Editing a nanobody against ribosomal protein eS24

The starting design is a nanobody with this sequence: QVQLVETGGGLVQPGGSLRLSCTASGFTFSLANMRWVRQAPGKGLEWLSGISFYRGSTTYADSVKGRFTISRDNAKNTLYLQMNSLQPDDTAVYFCAATTFRRLGPNEYLPQRDYWGQGTQVTVSS

It sits on small ribosomal subunit protein eS24 from the TACK group, represented by this sequence: MMLMQYQVKVLRDVENKVLNRRELILRIHHANTRTPTRAEVRELASSMFSAPQNLIVVRSLKTITGTNVTEAHVHIYRDEKTLEEVEPKHVKIRNFGKREEEKEEGKRAEKKGRK

A model of the two together, with the target as the first chain:
Amino acid sequence: MMLMQYQVKVLRDVENKVLNRRELILRIHHANTRTPTRAEVRELASSMFSAPQNLIVVRSLKTITGTNVTEAHVHIYRDEKTLEEVEPKHVKIRNFGKREEEKEEGKRAEKKGRK
Amino acid sequence: QVQLVETGGGLVQPGGSLRLSCTASGFTFSLANMRWVRQAPGKGLEWLSGISFYRGSTTYADSVKGRFTISRDNAKNTLYLQMNSLQPDDTAVYFCAATTFRRLGPNEYLPQRDYWGQGTQVTVSS
């Protein structure tokens, strides 16, 4: 239902062979007054590019002031392993929240920092 | 009137193969993103694979990557799923689903509606 409110223009679509991911720049025109969330952009990209949401990361999301237009920089990965290895931790947190692996990794890094 | 009709299900032994077909009518197939979703007995829906009308890109769930291949034939309005190395855990009802789009201009699209087929049973057992 929410997808029916967003027009999507693909401004850039490239394969990054070094990082093994697809990199997209989308222009999203939203008819309602609400700026799309990262979760909504992942859902839209999932529908538009036929990819599961857990392989999609919103790198940046910027609404043009005074408009109903949002520009999204989106990464689509081929598998979770590559996403976990390549995408920065803070970006993963913004998209998915803290997970047990990310929480555990942070605890290990904190312990190593005491040395 | 929109129809999605899955065929090709059946009983197969472990390690076997099946090819599912989904024939579409009632919408512009070439402007539809197609996907396969399954539901095992007593479980929720599991997305398996999708194929985009935009540049024909394909994606797969980790559970089926390397074993399943999605493809489409726009001239026949037909979506396919080639399933190899089938195991008992693949036993499910397999659904075809579509998200249709309207083209507003070059590289500019508006999603319209979701449609679902009735599903076809796949059973993998000795």

All binding outcomes here, like the structures behind them, are computed rather than measured. Residues are numbered sequentially along each chain, without an antibody numbering scheme.

The binder's CDR1 and CDR2 gather around the end of a target helix, where Asn33 and Ser52 hydrogen-bond to the backbone and Phe53 and Tyr54 rest against target Met48. Binder Arg55 forms a salt bridge with target Asp13. CDR3 runs along a target strand, pairing the backbones of binder Asn107 and Tyr109 with target Val10 and Val8. Each candidate is made from, and compared with, the best design so far, called the template.

Problem: What does a larger aromatic ring in CDR3, Tyr109Trp, do?

Solution: It is predicted to leave binding about the same. Both residues pair with the backbone of target Val8 and lean on target Met48, so either ring seems to serve. Binder Pro111 and Arg113 lose touch with target Leu3 and Met4. The template stays.

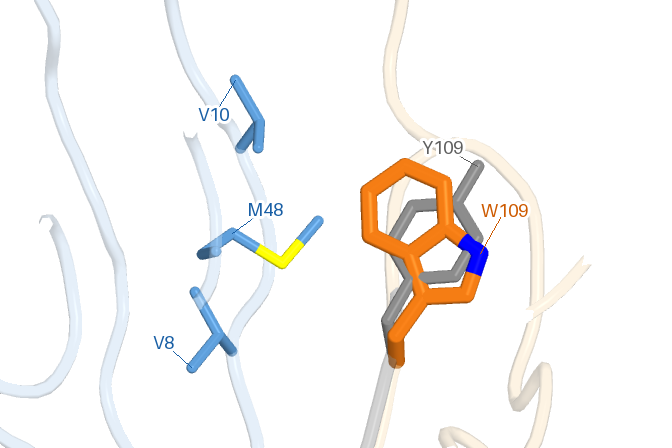
Tyr109Trp is shown with target Val8, Val10 and Met48, with the old side chain gray, the new one orange and target residues blue. In every panel, a dashed line is a polar contact in that particular model; a bond that most other predictions lack is treated as absent in the text.

Problem: How does Ser57Thr/Asn107Tyr, which adds bulk in CDR2 and CDR3, fare?

Solution: It is predicted to weaken binding greatly and is dropped. In the template, binder Ser57 hydrogen-bonds to target Arg22, and binder Asn107 pairs with target Val10. The candidate cannot be placed reliably on the target, so its contacts are unknown. Crowding is possible, but neither edit can be blamed alone.

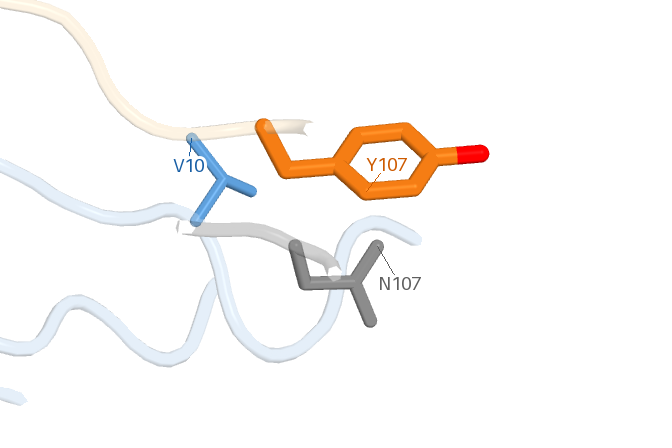
Asn107Tyr is shown with target Val10.

Problem: What follows from placing acidic side chains in CDR3 with Thr99Asp/Asn107Asp?

Solution: This candidate outperforms the template in silico by a wide margin, and both edits are carried forward. Binder Thr99 only grazes target Ser47, whereas Asp99 settles against it. Binder Asp107 keeps the pairing with target Val10, and the backbone of binder Pro106 gains a hydrogen bond to target Lys9. Contacts of binder Tyr54 with target Met48 and binder Arg113 with target Met4 lapse. Negative charge may suit the surroundings of target Lys9, but the gain belongs to the edits as a pair.

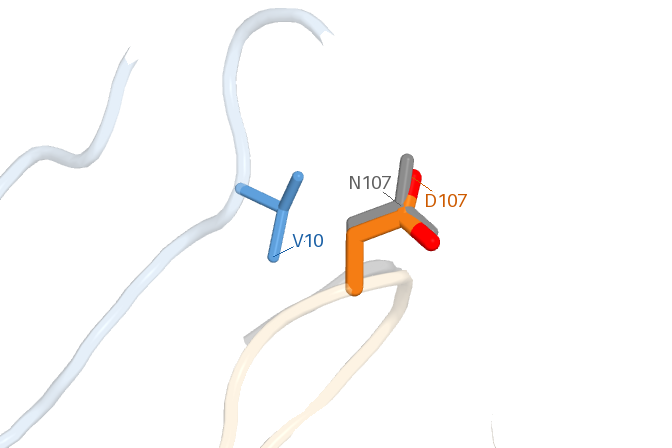
Asn107Asp is shown with target Val10.

Problem: What happens when Asp107Arg/Glu108Arg reverses the charge of this stretch?

Solution: The reversal is predicted to be very harmful, so the template stands. Binder Asp107 pairs with target Val10 and binder Glu108 lies against target Lys9, but with the arginines no dependable arrangement emerges. Repulsion from that lysine is a reasonable inference, though added bulk could also matter.

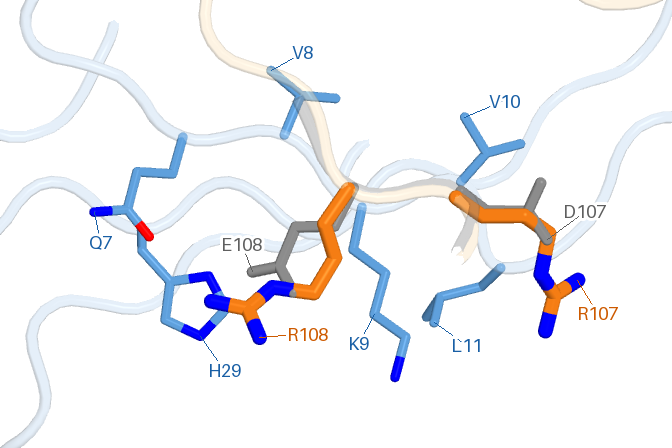
Asp107Arg/Glu108Arg is shown with target Gln7 through Leu11 and His29.

Problem: Gln112Glu adds a charge to CDR3 while keeping nearly the same shape. How does binding respond?

Solution: The edit is predicted to impair binding severely and is not kept. Binder Gln112 only brushes target Met4, and Glu112 has no lasting partner on the target, while binder Tyr54 gains contact with target Asp13. These small shifts do not explain so large a loss.

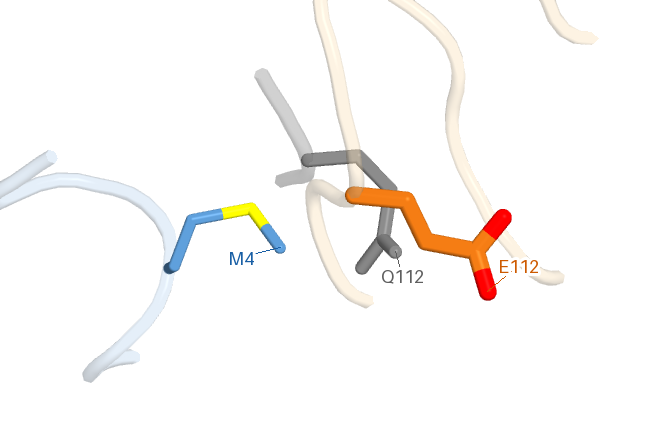
Gln112Glu is shown with target Met4.

Problem: What comes of Leu104His, which puts a polar ring in place of an aliphatic CDR3 side chain?

Solution: It underperforms badly in silico, and leucine stays. Binder Leu104 rests against Gln7 on the target strand, whereas the histidine candidate has no trustworthy placement. Leucine may supply a nonpolar fit that the flatter, more polar histidine cannot.

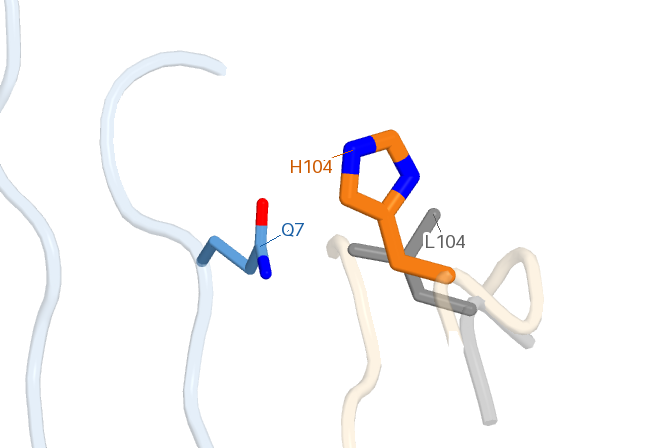
Leu104His is shown with target Gln7.

Problem: What does shortening a polar CDR1 side chain with Asn33Ser do?

Solution: It is predicted to strengthen binding, and this candidate becomes the template. Serine keeps asparagine's hydrogen bonds to the backbone of target Ser47 and Met48. Binder Phe53 and Tyr54 gain packing against target Met48, and binder Asp99 gains a hydrogen bond to target Ser47, although binder Pro106 loses its bond to target Lys9. The shorter side chain probably lets the surrounding loops close in on the helix end.

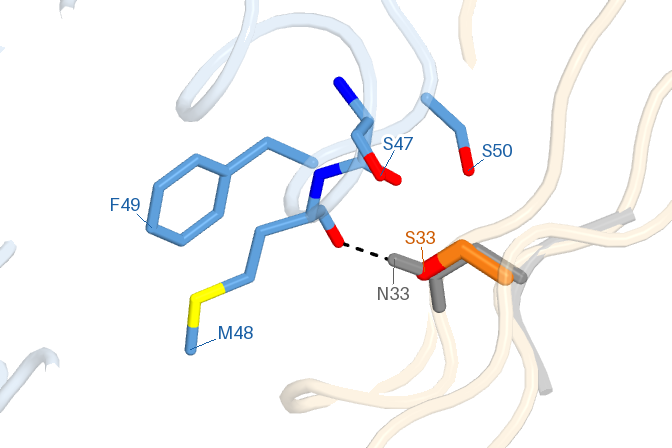
Asn33Ser is shown with target Ser47, Met48, Phe49 and Ser50.

Problem: Tyr54Phe/Arg55Asn removes a hydroxyl and a positive charge from CDR2. What is the result?

Solution: The pair is predicted to be harmless but no better, and is not adopted. Binder Phe54 still touches target Val10, Asp13 and Phe49, but not Met48. Binder Asn55 trades the salt bridge for a hydrogen bond to target Asp13 and contact with target Phe49. Some hydrogen bonds elsewhere disappear, including that of binder Ser57 to target Arg22, while the backbone of binder Met34 gains one to target Ser50. Gains and losses may cancel.

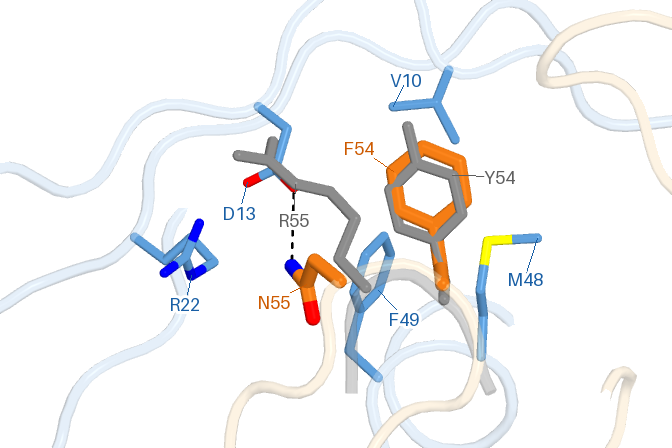
Tyr54Phe/Arg55Asn is shown with target Val10, Asp13, Arg22, Met48 and Phe49.

Problem: How does the helix end receive an aromatic ring from Ser33Tyr?

Solution: The edit is predicted to weaken binding sharply, so serine remains. Binder Tyr33 lies against target Ser47 and Ser50 but gives up serine's hydrogen bonds to the target backbone. The backbones of binder Ile51 and Ser52 release target Ser50, which bonds to binder Gly50 and Thr59 instead, and binder Trp47 leaves target Pro52. With serine ahead of both asparagine and tyrosine, the site appears to favor a small hydrogen-bond donor.

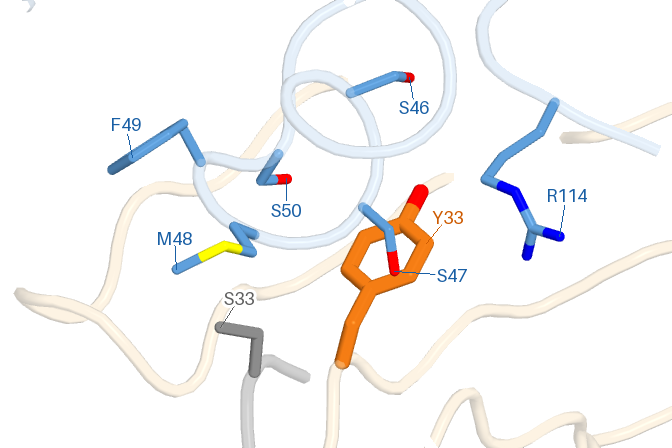
Ser33Tyr is shown with target Ser46 through Ser50 and target Arg114.

Problem: What if Ile51Asn makes a hydrophobic CDR2 position polar?

Solution: Predicted binding hardly changes, and neither edit nor candidate is carried forward. Binder residue 51 holds target Ser50 through its backbone before and after, which probably explains the tolerance. Binder Met34 gains a backbone bond to target Ser50, and binder Pro111 loses contact with target Leu44.

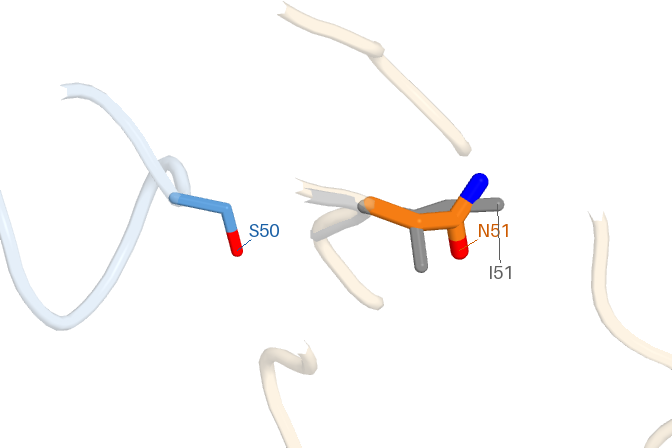
Ile51Asn is shown with target Ser50.

Problem: Where does Asp99Thr/Phe101Thr, which restores one CDR3 threonine and introduces another, lead?

Solution: It is predicted to impair binding and is set aside. Binder Thr99 still touches target Ser47 but lacks the hydrogen bond. Binder Phe101 covers target Ser47 and Met48, whereas Thr101 makes no persistent contact. Binder Tyr54 also leaves target Met48, while binder Pro111 gains that methionine and loses target Leu3. Losing the ring is a plausible cause, though that edit is not tested alone.

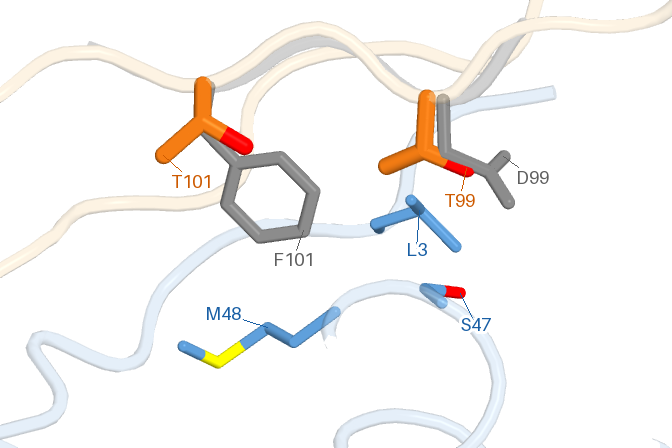
Asp99Thr/Phe101Thr is shown with target Leu3, Ser47 and Met48.

Problem: How do leucines facing the target helix, Phe53Leu/Asp99Leu, perform?

Solution: The candidate underperforms in silico, and the template holds. Binder Leu53 scarcely reaches target Met48, where phenylalanine makes full contact. Binder Leu99 touches target Ser47 without a hydrogen bond, and binder Ser33 and Phe101 both lose their hold on that serine. Poorer coverage of the helix may be responsible, through either edit or both.

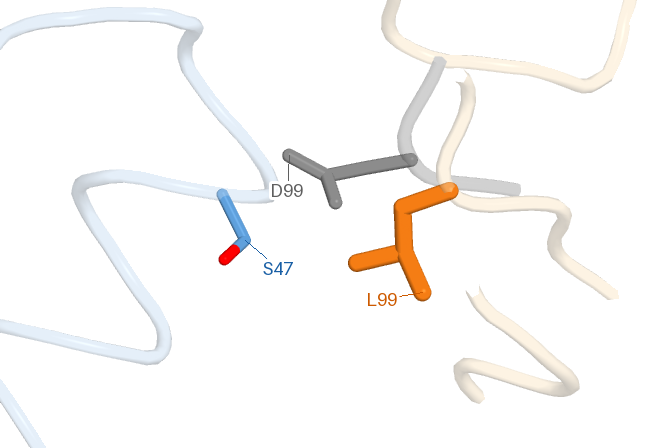
Asp99Leu is shown with target Ser47.

Problem: What does removing a side chain altogether with Asp99Gly do?

Solution: It is predicted to be harmless, with no gain, so Asp99 stays. Binder Gly99 loses the hydrogen bond to target Ser47 and hardly meets it, while binder Met34 gains a backbone bond to target Ser50. The aspartate thus seems dispensable. That points toward the lost phenylalanines in the preceding two candidates, although threonine and leucine could carry costs that glycine avoids.

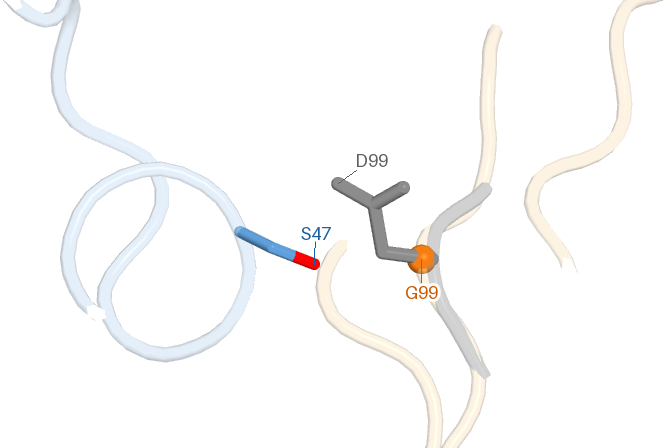
Asp99Gly is shown with target Ser47.

Problem: What is the effect of a small hydroxyl-bearing residue in CDR2, Ile51Ser?

Solution: The candidate matches the template in silico and does not replace it. The backbone bond to target Ser50 persists, and again binder Met34 gains target Ser50 while binder Pro111 loses target Leu44. Isoleucine, asparagine and serine behave alike here, as expected of a main-chain contact.

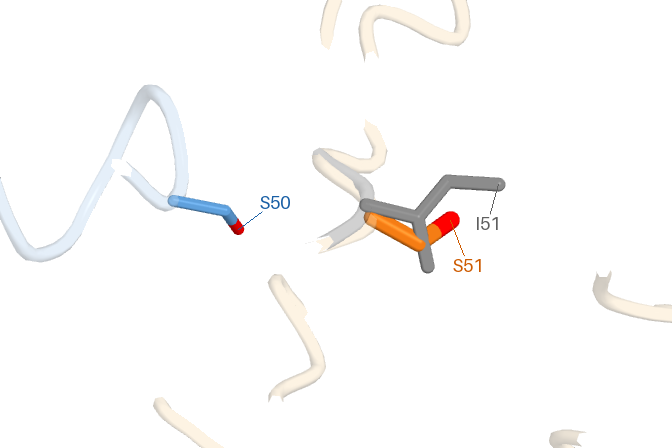
Ile51Ser is shown with target Ser50.

Problem: What happens when Asp107Asn/Arg113Tyr removes opposite charges from CDR3?

Solution: The pair is predicted to be neutral and is not retained. Binder Asn107 keeps the backbone pairing with target Val10 and also packs against it. Whereas binder Arg113 skims target Met4, Tyr113 lies against target Met1 and Met2, and binder Gln112 and Asp114 pair with the backbones of target Leu3 and Met1. These added contacts bring no net benefit, perhaps because ordering a chain end has a cost or because the edits offset each other.

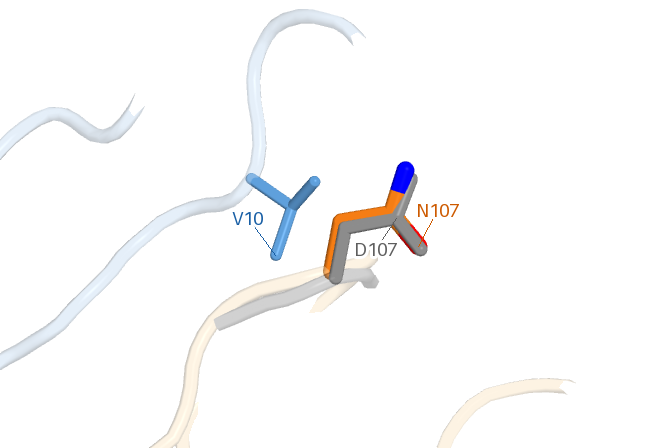
Asp107Asn is shown with target Val10.

The best design overall carries Asn33Ser/Thr99Asp/Asn107Asp and is predicted to bind far better than the start, with a confidently modelled interface. Its sequence is: QVQLVETGGGLVQPGGSLRLSCTASGFTFSLASMRWVRQAPGKGLEWLSGISFYRGSTTYADSVKGRFTISRDNAKNTLYLQMNSLQPDDTAVYFCAADTFRRLGPDEYLPQRDYWGQGTQVTVSS

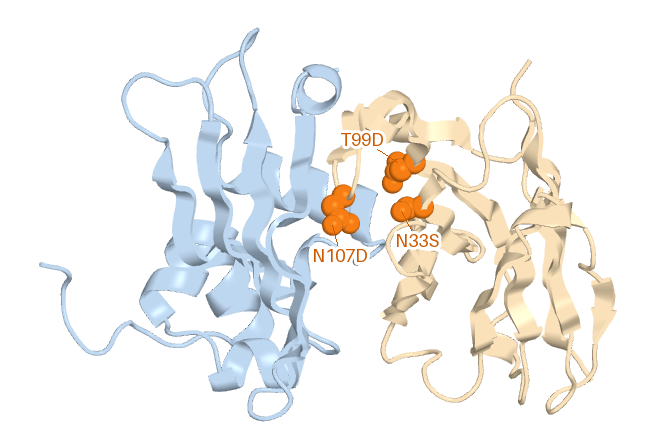
The whole final complex is shown with the target pale blue, the binder pale orange and the side chains of Asn33Ser/Thr99Asp/Asn107Asp as orange spheres.

What, then, does this target want from a binder? The predictions favor a close fit around target Ser47 to Ser50, with a small hydrogen-bond donor at binder position 33 and aromatic rings at 53 and 101, though each ring is tested only alongside another edit. Binder position 51 works through its backbone and accepts varied side chains, while 54 and 109 each tolerate another aromatic residue.

Along the target strand, the predictions favor backbone pairing from binder positions 107 and 109, leucine at 104, and acidic or neutral polar residues near target Lys9. Aspartates at binder positions 99 and 107 are favored together, although neither appears indispensable. The changes to avoid in the binder are bulk at 33, histidine at 104, glutamate at 112, paired arginines at 107 and 108, Ser57Thr combined with Asn107Tyr, and edits that strip the phenylalanines from target Met48.